Side-chain preferences of a minibinder against a cytochrome P460 domain

A leucine projecting from a glycine-rich helix is the landmark of this site on the cytochrome P460 domain-containing protein from the Terrabacteria group. Nearby lie a pair of strand phenylalanines and a loop bearing a proline. Every structure described here is computed, and every judgement of binding rests on prediction, with nothing measured.

The target sequence is: MKRGLLSGVVAMSALALAAGLNGVPAKYAEYAGWEVVADKGLPMGGPHAGPGKVVYANPVAAKDWKSGKPLALGSIVVKTAGPASAPTLLAVMEKRQSGWYYEEYFPEGGKYLLKFGGPNNQGLCVGCHTGAKAKDYLFTRP

The starting binder, a helical protein of 85 residues, is: NEELKELLEFMGRYGAKYNKEKYKKEIEETGKPLTEEEVEKIVKKQEEQLNFLLKRHGAEDDEFLKKIIKKLLKELRKLLRELIQ

Structure prediction before any mutation:
């Protein structure tokens, strides 16, 4: 007798919708369960202006956050402003083979829209973050 | 808004250098030079991003900072046009 292979349909990750961040890729929208690596002394101004900023690091990024070494491939770091469940901005850094990859999302019309970064639009992000090269491009690392 | 001016200039200049190097590498890898249409699309996207930054800082009506943005976009366009065949 053949085993039943009935699988649920997985079109878009339910985790992204469960996080309430429609329009943000699932792997970035999971930040609420990650380690908080910074939530005090964060500047109000700059390109990520807003109150109540928090920086989250996925398990890969959190492992070496204070080590002084470059973070490993697959590190994801998310900065939010405003409430954690409904941020007024969501800035992403992801460590890829070619270096850090950047995206920044803002709420608009009931979903989050990519306003900075993304494929083919890394220049402004890299421009500013090069100032933190000594800390693997992460201003908030110790 | 001197801090915002400095931020715009820093982001704009390093961004332009990064974009030029990125597209130069892609052209080397694919053998396809940039077209005029692609250059204008890149410049337009960066304009949208820089104006959005002004809006977030409550400076959307600041004519001096708008002129800074126009200067940065002109520099970007010039650099990218060097990659058109």
């Amino acid at each position: 007798m053949k085993r039943g292979l009935l699988s649920g349909v997985v079109a878009m990750s339910a985790l992204a919708l469960a996080a309430g961040l429609n329009g943000v890729p699932a792997k970035y929208a999971e930040y609420a369960g990650w380690e908080v690596v910074a939530d005090k002394g964060l500047p109000m101004g700059g390109p990520h202006a807003g109150p109540g900023k928090v920086v989250y690091a996925n398990p890969v990024a959190a492992k070496d956050w204070k080590s002084g070494k470059p973070l490993a491939l697959g590190s994801i770091v998310v900065k939010t402003a405003g409430p954690a469940s409904a941020p007024t901005l969501l800035a992403v850094m992801e460590k890829r083979q070619s270096g850090w990859y950047y995206e920044e999302y803002f709420p608009e019309g009931g979903k989050y829209l990519l306003k900075f970064g993304g494929p083919n639009n890394q220049g402004l992000c890299v421009g500013c973050h090069t100032g933190a090269k000594a800390k693997d491009y992460l201003f908030t690392r110790p | 808004n001197e801090e915002l001016k400095e931020l715009l200039e820093f982001m704009g200049r390093y961004g332009a250098k990064y974009n030029k190097e990125k597209y130069k590498k892609e052209i080397e890898e694919t053998g396809k030079p940039l077209t005029e249409e692609e250059v204008e699309k890149i410049v337009k996207k960066q304009e949208e991003q820089l104006n959005f930054l002004l809006k977030r800082h409550g400076a959307e009506d600041d004519e001096f900072l708008k002129k800074i943005i126009k200067k940065l976009l002109k520099e970007l366009r010039k650099l990218l046009r060097e990659l058109i065949q």

That leucine, target L124, is surrounded by M11 from the binder's first helix and Q46, Q49 and L50 from its second. Binder F10, Y14 and Y18 follow the target helix, F52 rests on the strands at target F106, K115 and F116, and binder R56 and H57 reach the loop around target P47. Each variant is compared with the best design so far, the incumbent.

What R56A produces is weaker predicted binding. In the second helix, the binder's arginine hydrogen-bonds to the backbone of target P47 and A49 and lies against H48 and F106. The alanine variant cannot be placed reliably, which suggests that a methyl group is too small to bridge loop and strand.

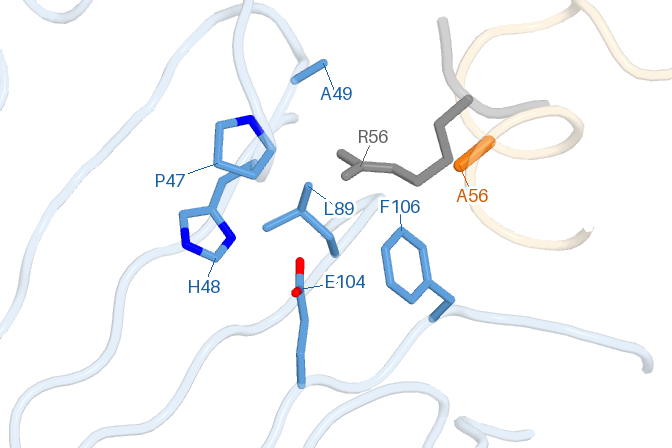
R56A beside target P47, H48, A49 and F106, with the old side chain gray, the new one orange and target residues blue. Only one of the repeated predictions is pictured each time, with dashes for its possible hydrogen bonds; some don't hold up in repeat predictions, and the text doesn't count them.

The paired substitution K22A/L50R is classed as affinity-reducing in the prediction. Binder K22, in the first helix, hydrogen-bonds to target N120, while binder L50 leans on target L124. No dependable arrangement emerges for the variant. The lost bond or a charge beside the leucine could be responsible, and the two cannot be separated.

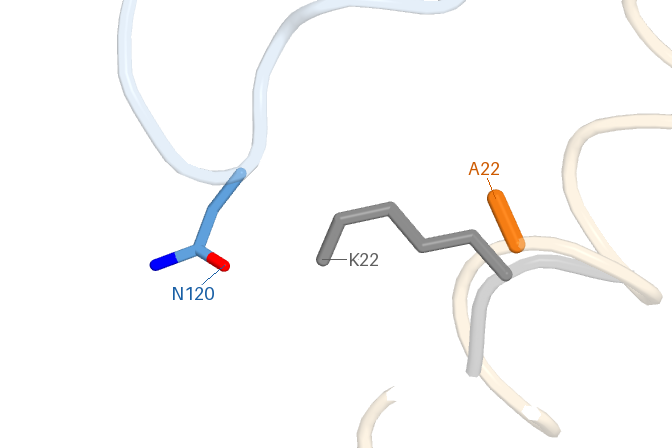
K22A near target N120, with the variant laid onto the earlier design's pose.

Consider N19I, which is predicted to hurt binding. This first-helix asparagine only grazes target G123, yet with isoleucine the binder's placement becomes uncertain. So slight a contact does not explain the loss.

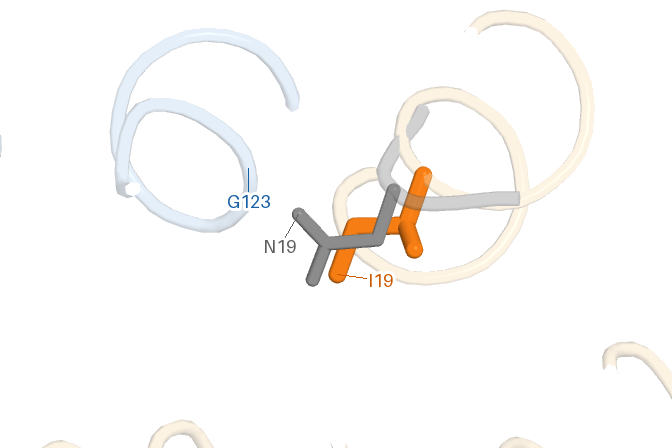
N19I beside target G123.

In terms of predicted binding, Y14N is a large improvement over the incumbent. The first-helix tyrosine rests on target G127. Asparagine keeps that contact and adds a hydrogen bond to the glycine's backbone, while binder M11 gains contact with target C128. Glycine leaves its main chain accessible, so a short amide plausibly suits it and lets the helices approach more closely. Y14N is carried forward.

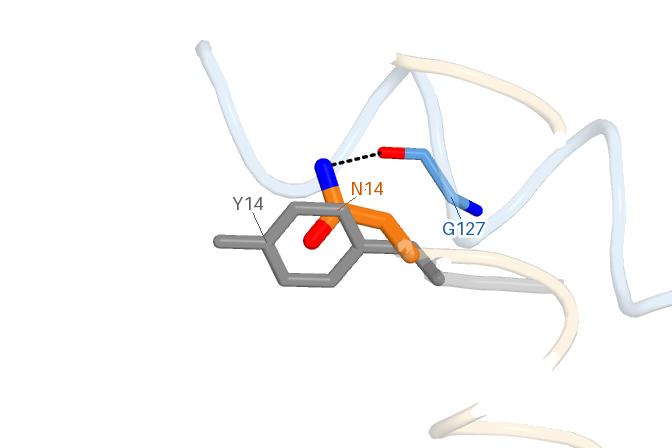
Y14N beside target G127.

Computed binding strength for Q49N is far lower than for the incumbent. The second-helix glutamine lies against both target F116 and L124, and the variant has no trustworthy bound model. Asparagine offers the same amide on a chain one methylene shorter, so reach appears to matter.

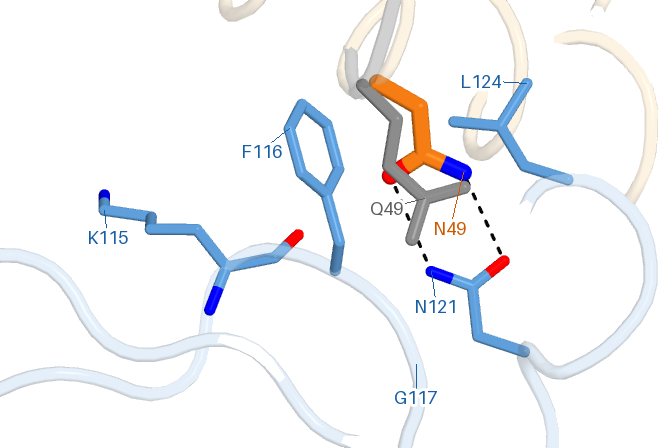
Q49N among target K115, F116, N121 and L124.

The predicted affinity conferred by H57N exceeds that of the incumbent. At this second-helix position, histidine and asparagine both hydrogen-bond to the backbone of target G46. The smaller amide may fit the loop more comfortably, although the unchanged contact leaves the reason open. H57N joins Y14N in the incumbent.

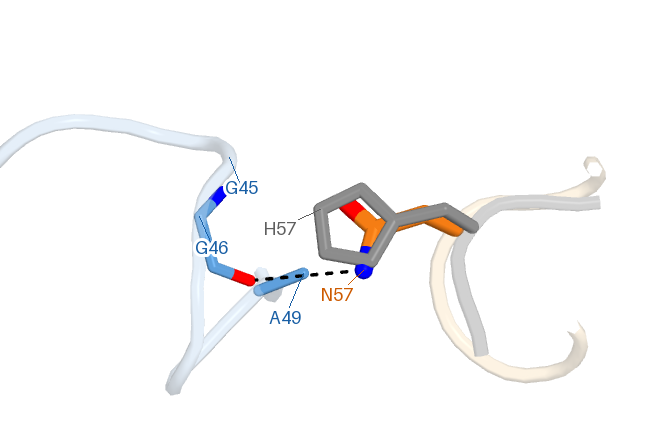
H57N beside target G45, G46 and A49.

M11A yields much weaker modelled binding. The first-helix methionine spans target L124 and C128, whereas alanine reaches only C128. Binder N14 and N57 also lose their backbone hydrogen bonds, and binder L7 parts from target G46. The long nonpolar side chain therefore seems to help seat the whole binder.

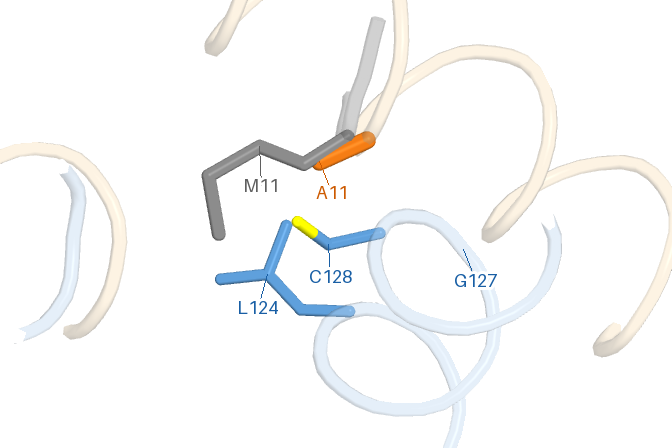
M11A facing target L124, G127 and C128.

The prediction marks E75F/I84M as affinity-enhancing. Both positions lie in the binder's third helix, and neither touches the target consistently before or after substitution. The contacts offer no explanation, and neither change can be credited alone. Both pass into the incumbent.

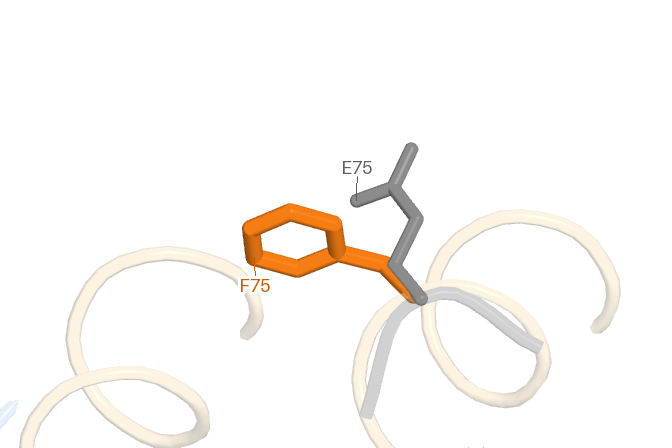
E75F, with no target residue close enough to be drawn.

Turning to L53F, the substitution is expected to impair binding. Leucine in the second helix sits against target P47, as does the phenylalanine that replaces it. The ring finds no new partner and may simply fit less well beside the loop.

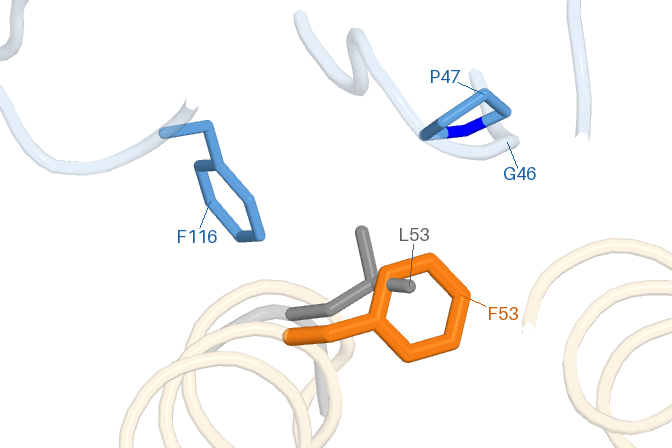
L53F near target G46, P47 and F116.

For modelled binding, F10L/L53F is a step backward from the incumbent. Binder F10, in the first helix, covers target C128 and G131, but leucine retains only C128. Position 53 still meets target P47, and binder M11 loses target L124. Since L53F is unfavorable alone, the cost of F10L remains uncertain despite the reduced coverage.

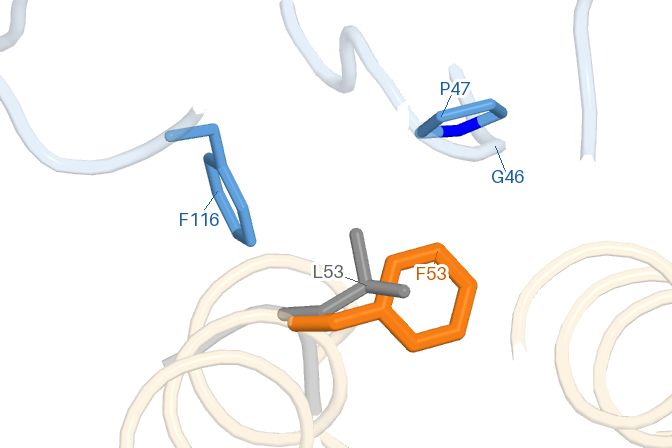
L53F within the F10L/L53F variant, near target G46, P47 and F116.

Binding strength for G15N is predicted to be lower than for the incumbent. The first-helix glycine just brushes target G123, L124 and G127. Asparagine presses on G123 and L124 and hydrogen-bonds to the L124 backbone, while binder Q46 and Q49 gain bonds to target N121. The added contacts do not account for the decline. Crowding between the helices, or the cost of stripping water from polar groups, may outweigh them.

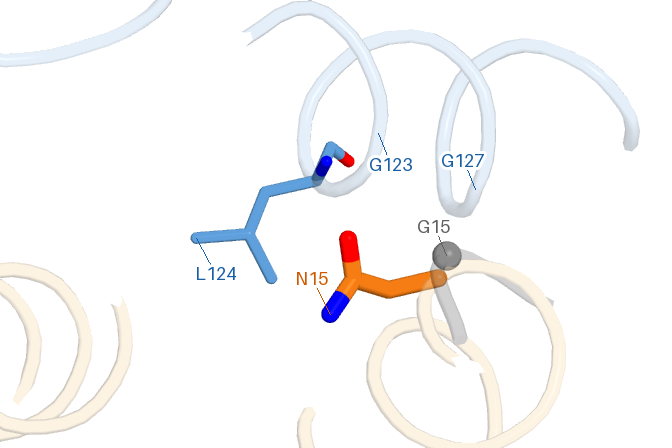
G15N facing target G123, L124 and G127.

The computed affinity of F52Y roughly equals that of the incumbent. Either ring, projecting from the second helix, lies on target F106, K115 and F116. The hydroxyl appears to be tolerated without adding anything, and F52 is retained.

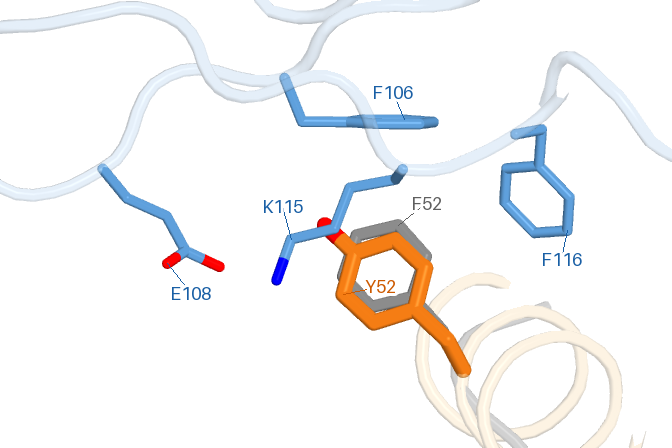
F52Y among target F106, E108, K115 and F116.

What Q49N produces in the present incumbent is far weaker predicted binding. Binder Q49 now hydrogen-bonds to the backbone of target K115 as well as touching F116 and L124. With asparagine the complex again has no reliable geometry, consistent with a need for the longer side chain.

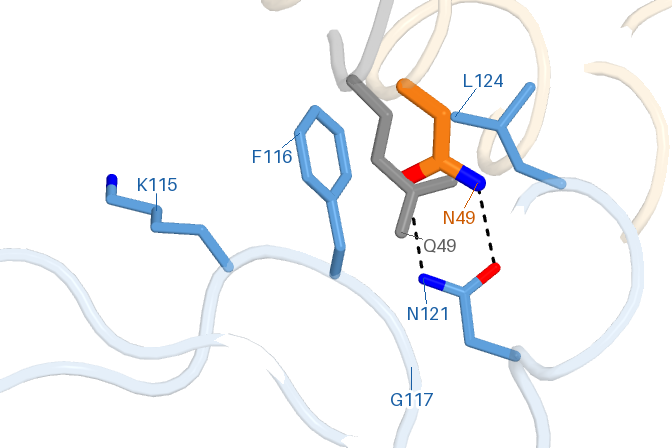
Q49N near target K115, F116, G117 and L124.

G12F registers as strongly affinity-reducing in the computation. Glycine and phenylalanine at this first-helix position both make only glancing contact with target L124, so the contacts leave the result unexplained. One possibility is that the bulky ring disturbs the binder's own helix packing.

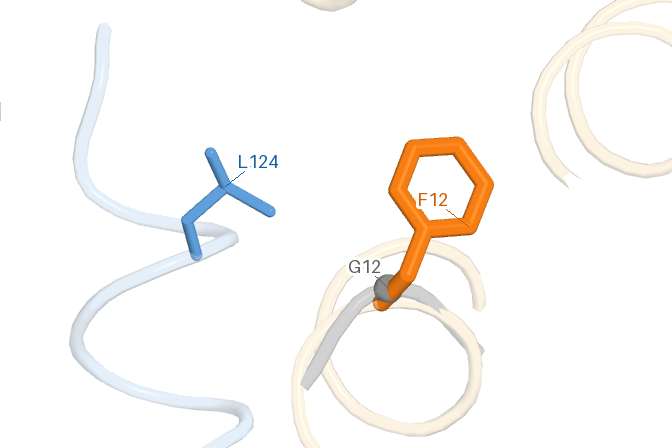
G12F near target L124.

As for Y18N, it is predicted to harm binding severely. The first-helix tyrosine spreads over target Q122, G123 and V126, and without it the binder finds no well-defined position. The same exchange is favorable at position 14, but here the target seems to call for a broad surface that a small amide cannot supply.

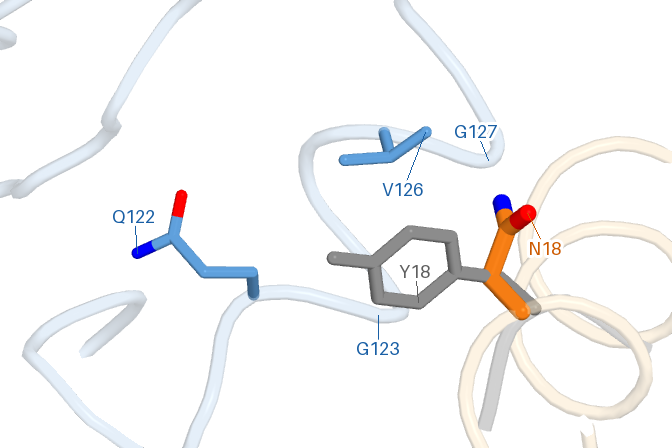
Y18N beside target Q122, G123, V126 and G127.

In terms of computed binding, R56I is an advance on the incumbent. At this stage the binder's arginine hydrogen-bonds to the backbone of target A49 and T88 and touches F106. Isoleucine gives up those bonds and nestles among target P47, A49, F106 and F116. Binder L53 gains contact with target G46, while binder Q49 loses its bond to target K115. Read alongside R56A, this suggests that the position rewards nonpolar bulk, which arginine's stem partly provides and alanine lacks. R56I is carried forward.

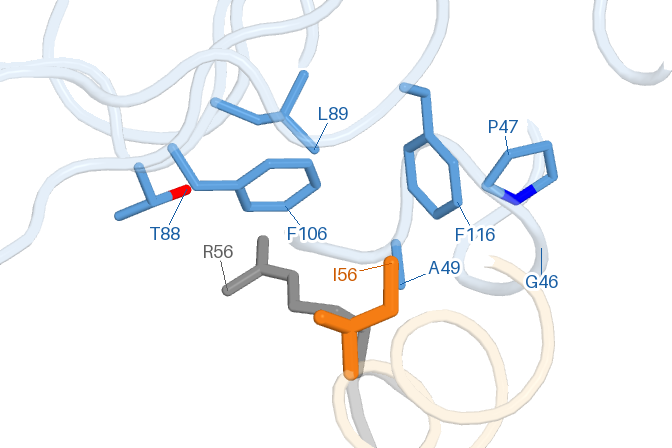
R56I among target P47, A49, T88, F106 and F116.

With I56 in place, modelled binding strength for Q49N is lower than for the incumbent. Asparagine here keeps glutamine's contacts with target F116 and L124 and adds a hydrogen bond to N121. However, binder Q46 and L50 both lose target L124, and binder F10 loses target G131. The penalty is milder than before, but the shorter residue apparently makes its contacts at the expense of its neighbors' packing.

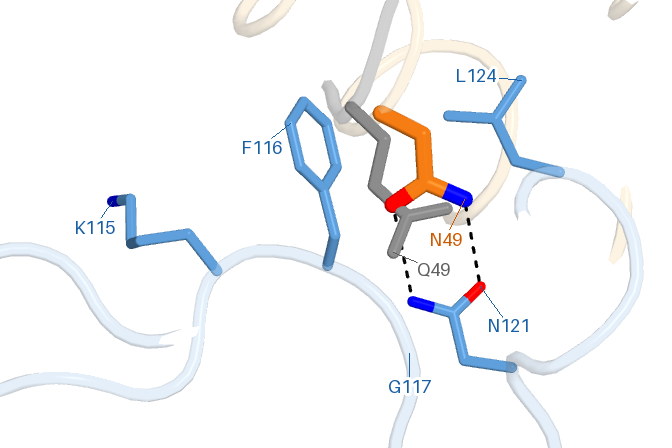
Q49N beside target F116, G117, N121 and L124.

The affinity expected from E2K is about level with that of the incumbent. Neither glutamate nor lysine at the start of the binder's first helix has lasting contact with the target, which probably explains why reversing the charge matters so little. E2 is retained.

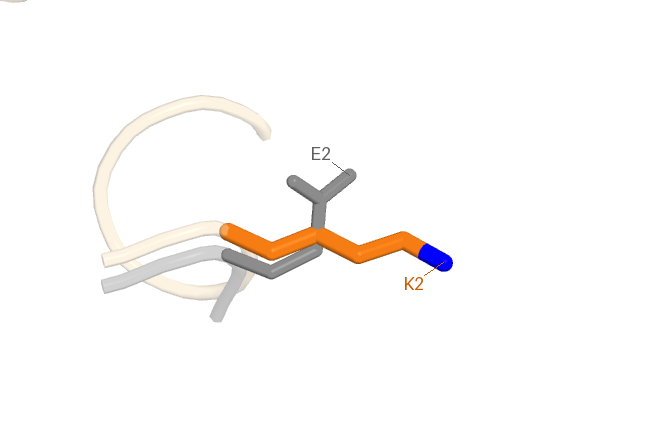
E2K, with no target residue near enough to be shown.

The best design overall carries Y14N/R56I/H57N/E75F/I84M. Its interface is modelled with confidence, and its predicted binding is far better than that of the starting design.

Its sequence is: NEELKELLEFMGRNGAKYNKEKYKKEIEETGKPLTEEEVEKIVKKQEEQLNFLLKINGAEDDEFLKKIIKKLLKFLRKLLRELMQ

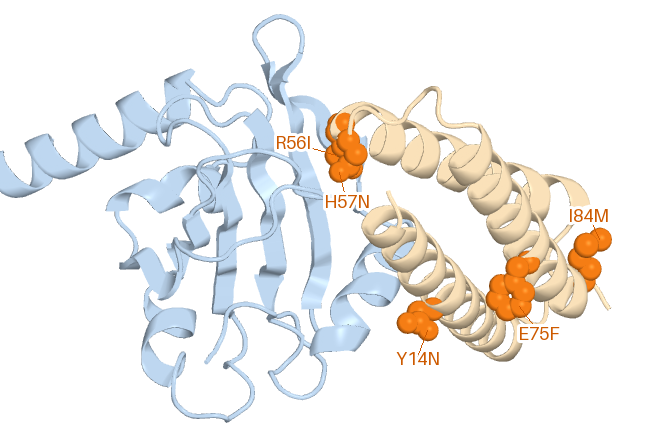
The whole final complex, with the target pale blue, the binder pale orange and the side chains that differ from the start as orange spheres.

Along the target helix, the predictions favor a binder that encloses L124, with a long nonpolar residue at position 11 and the full reach of glutamine at 49, accompanied by Q46 and L50. They favor a short amide at binder position 14 for the backbone of target G127, and a broad aromatic ring at 18 over target Q122, G123 and V126. Binder F10 extends this face to target C128 and G131, although its contribution is never isolated.

Toward the target's strands and loop, the predictions favor an aromatic residue at binder position 52, leucine over phenylalanine at 53, a branched hydrophobe at 56 between target P47 and the phenylalanines, and a small amide at 57 for the backbone of target G46. Away from the interface, E75F/I84M is favored as a pair, for reasons the contacts do not reveal. The predictions argue against shortening binder residues 11, 18 and 49, reducing 56 to alanine, placing isoleucine at 19, combining K22A with L50R, and enlarging the glycines at 12 and 15. An added hydrogen bond does not by itself improve predicted binding here, and appears useful only where the side chain also fits the surrounding packing.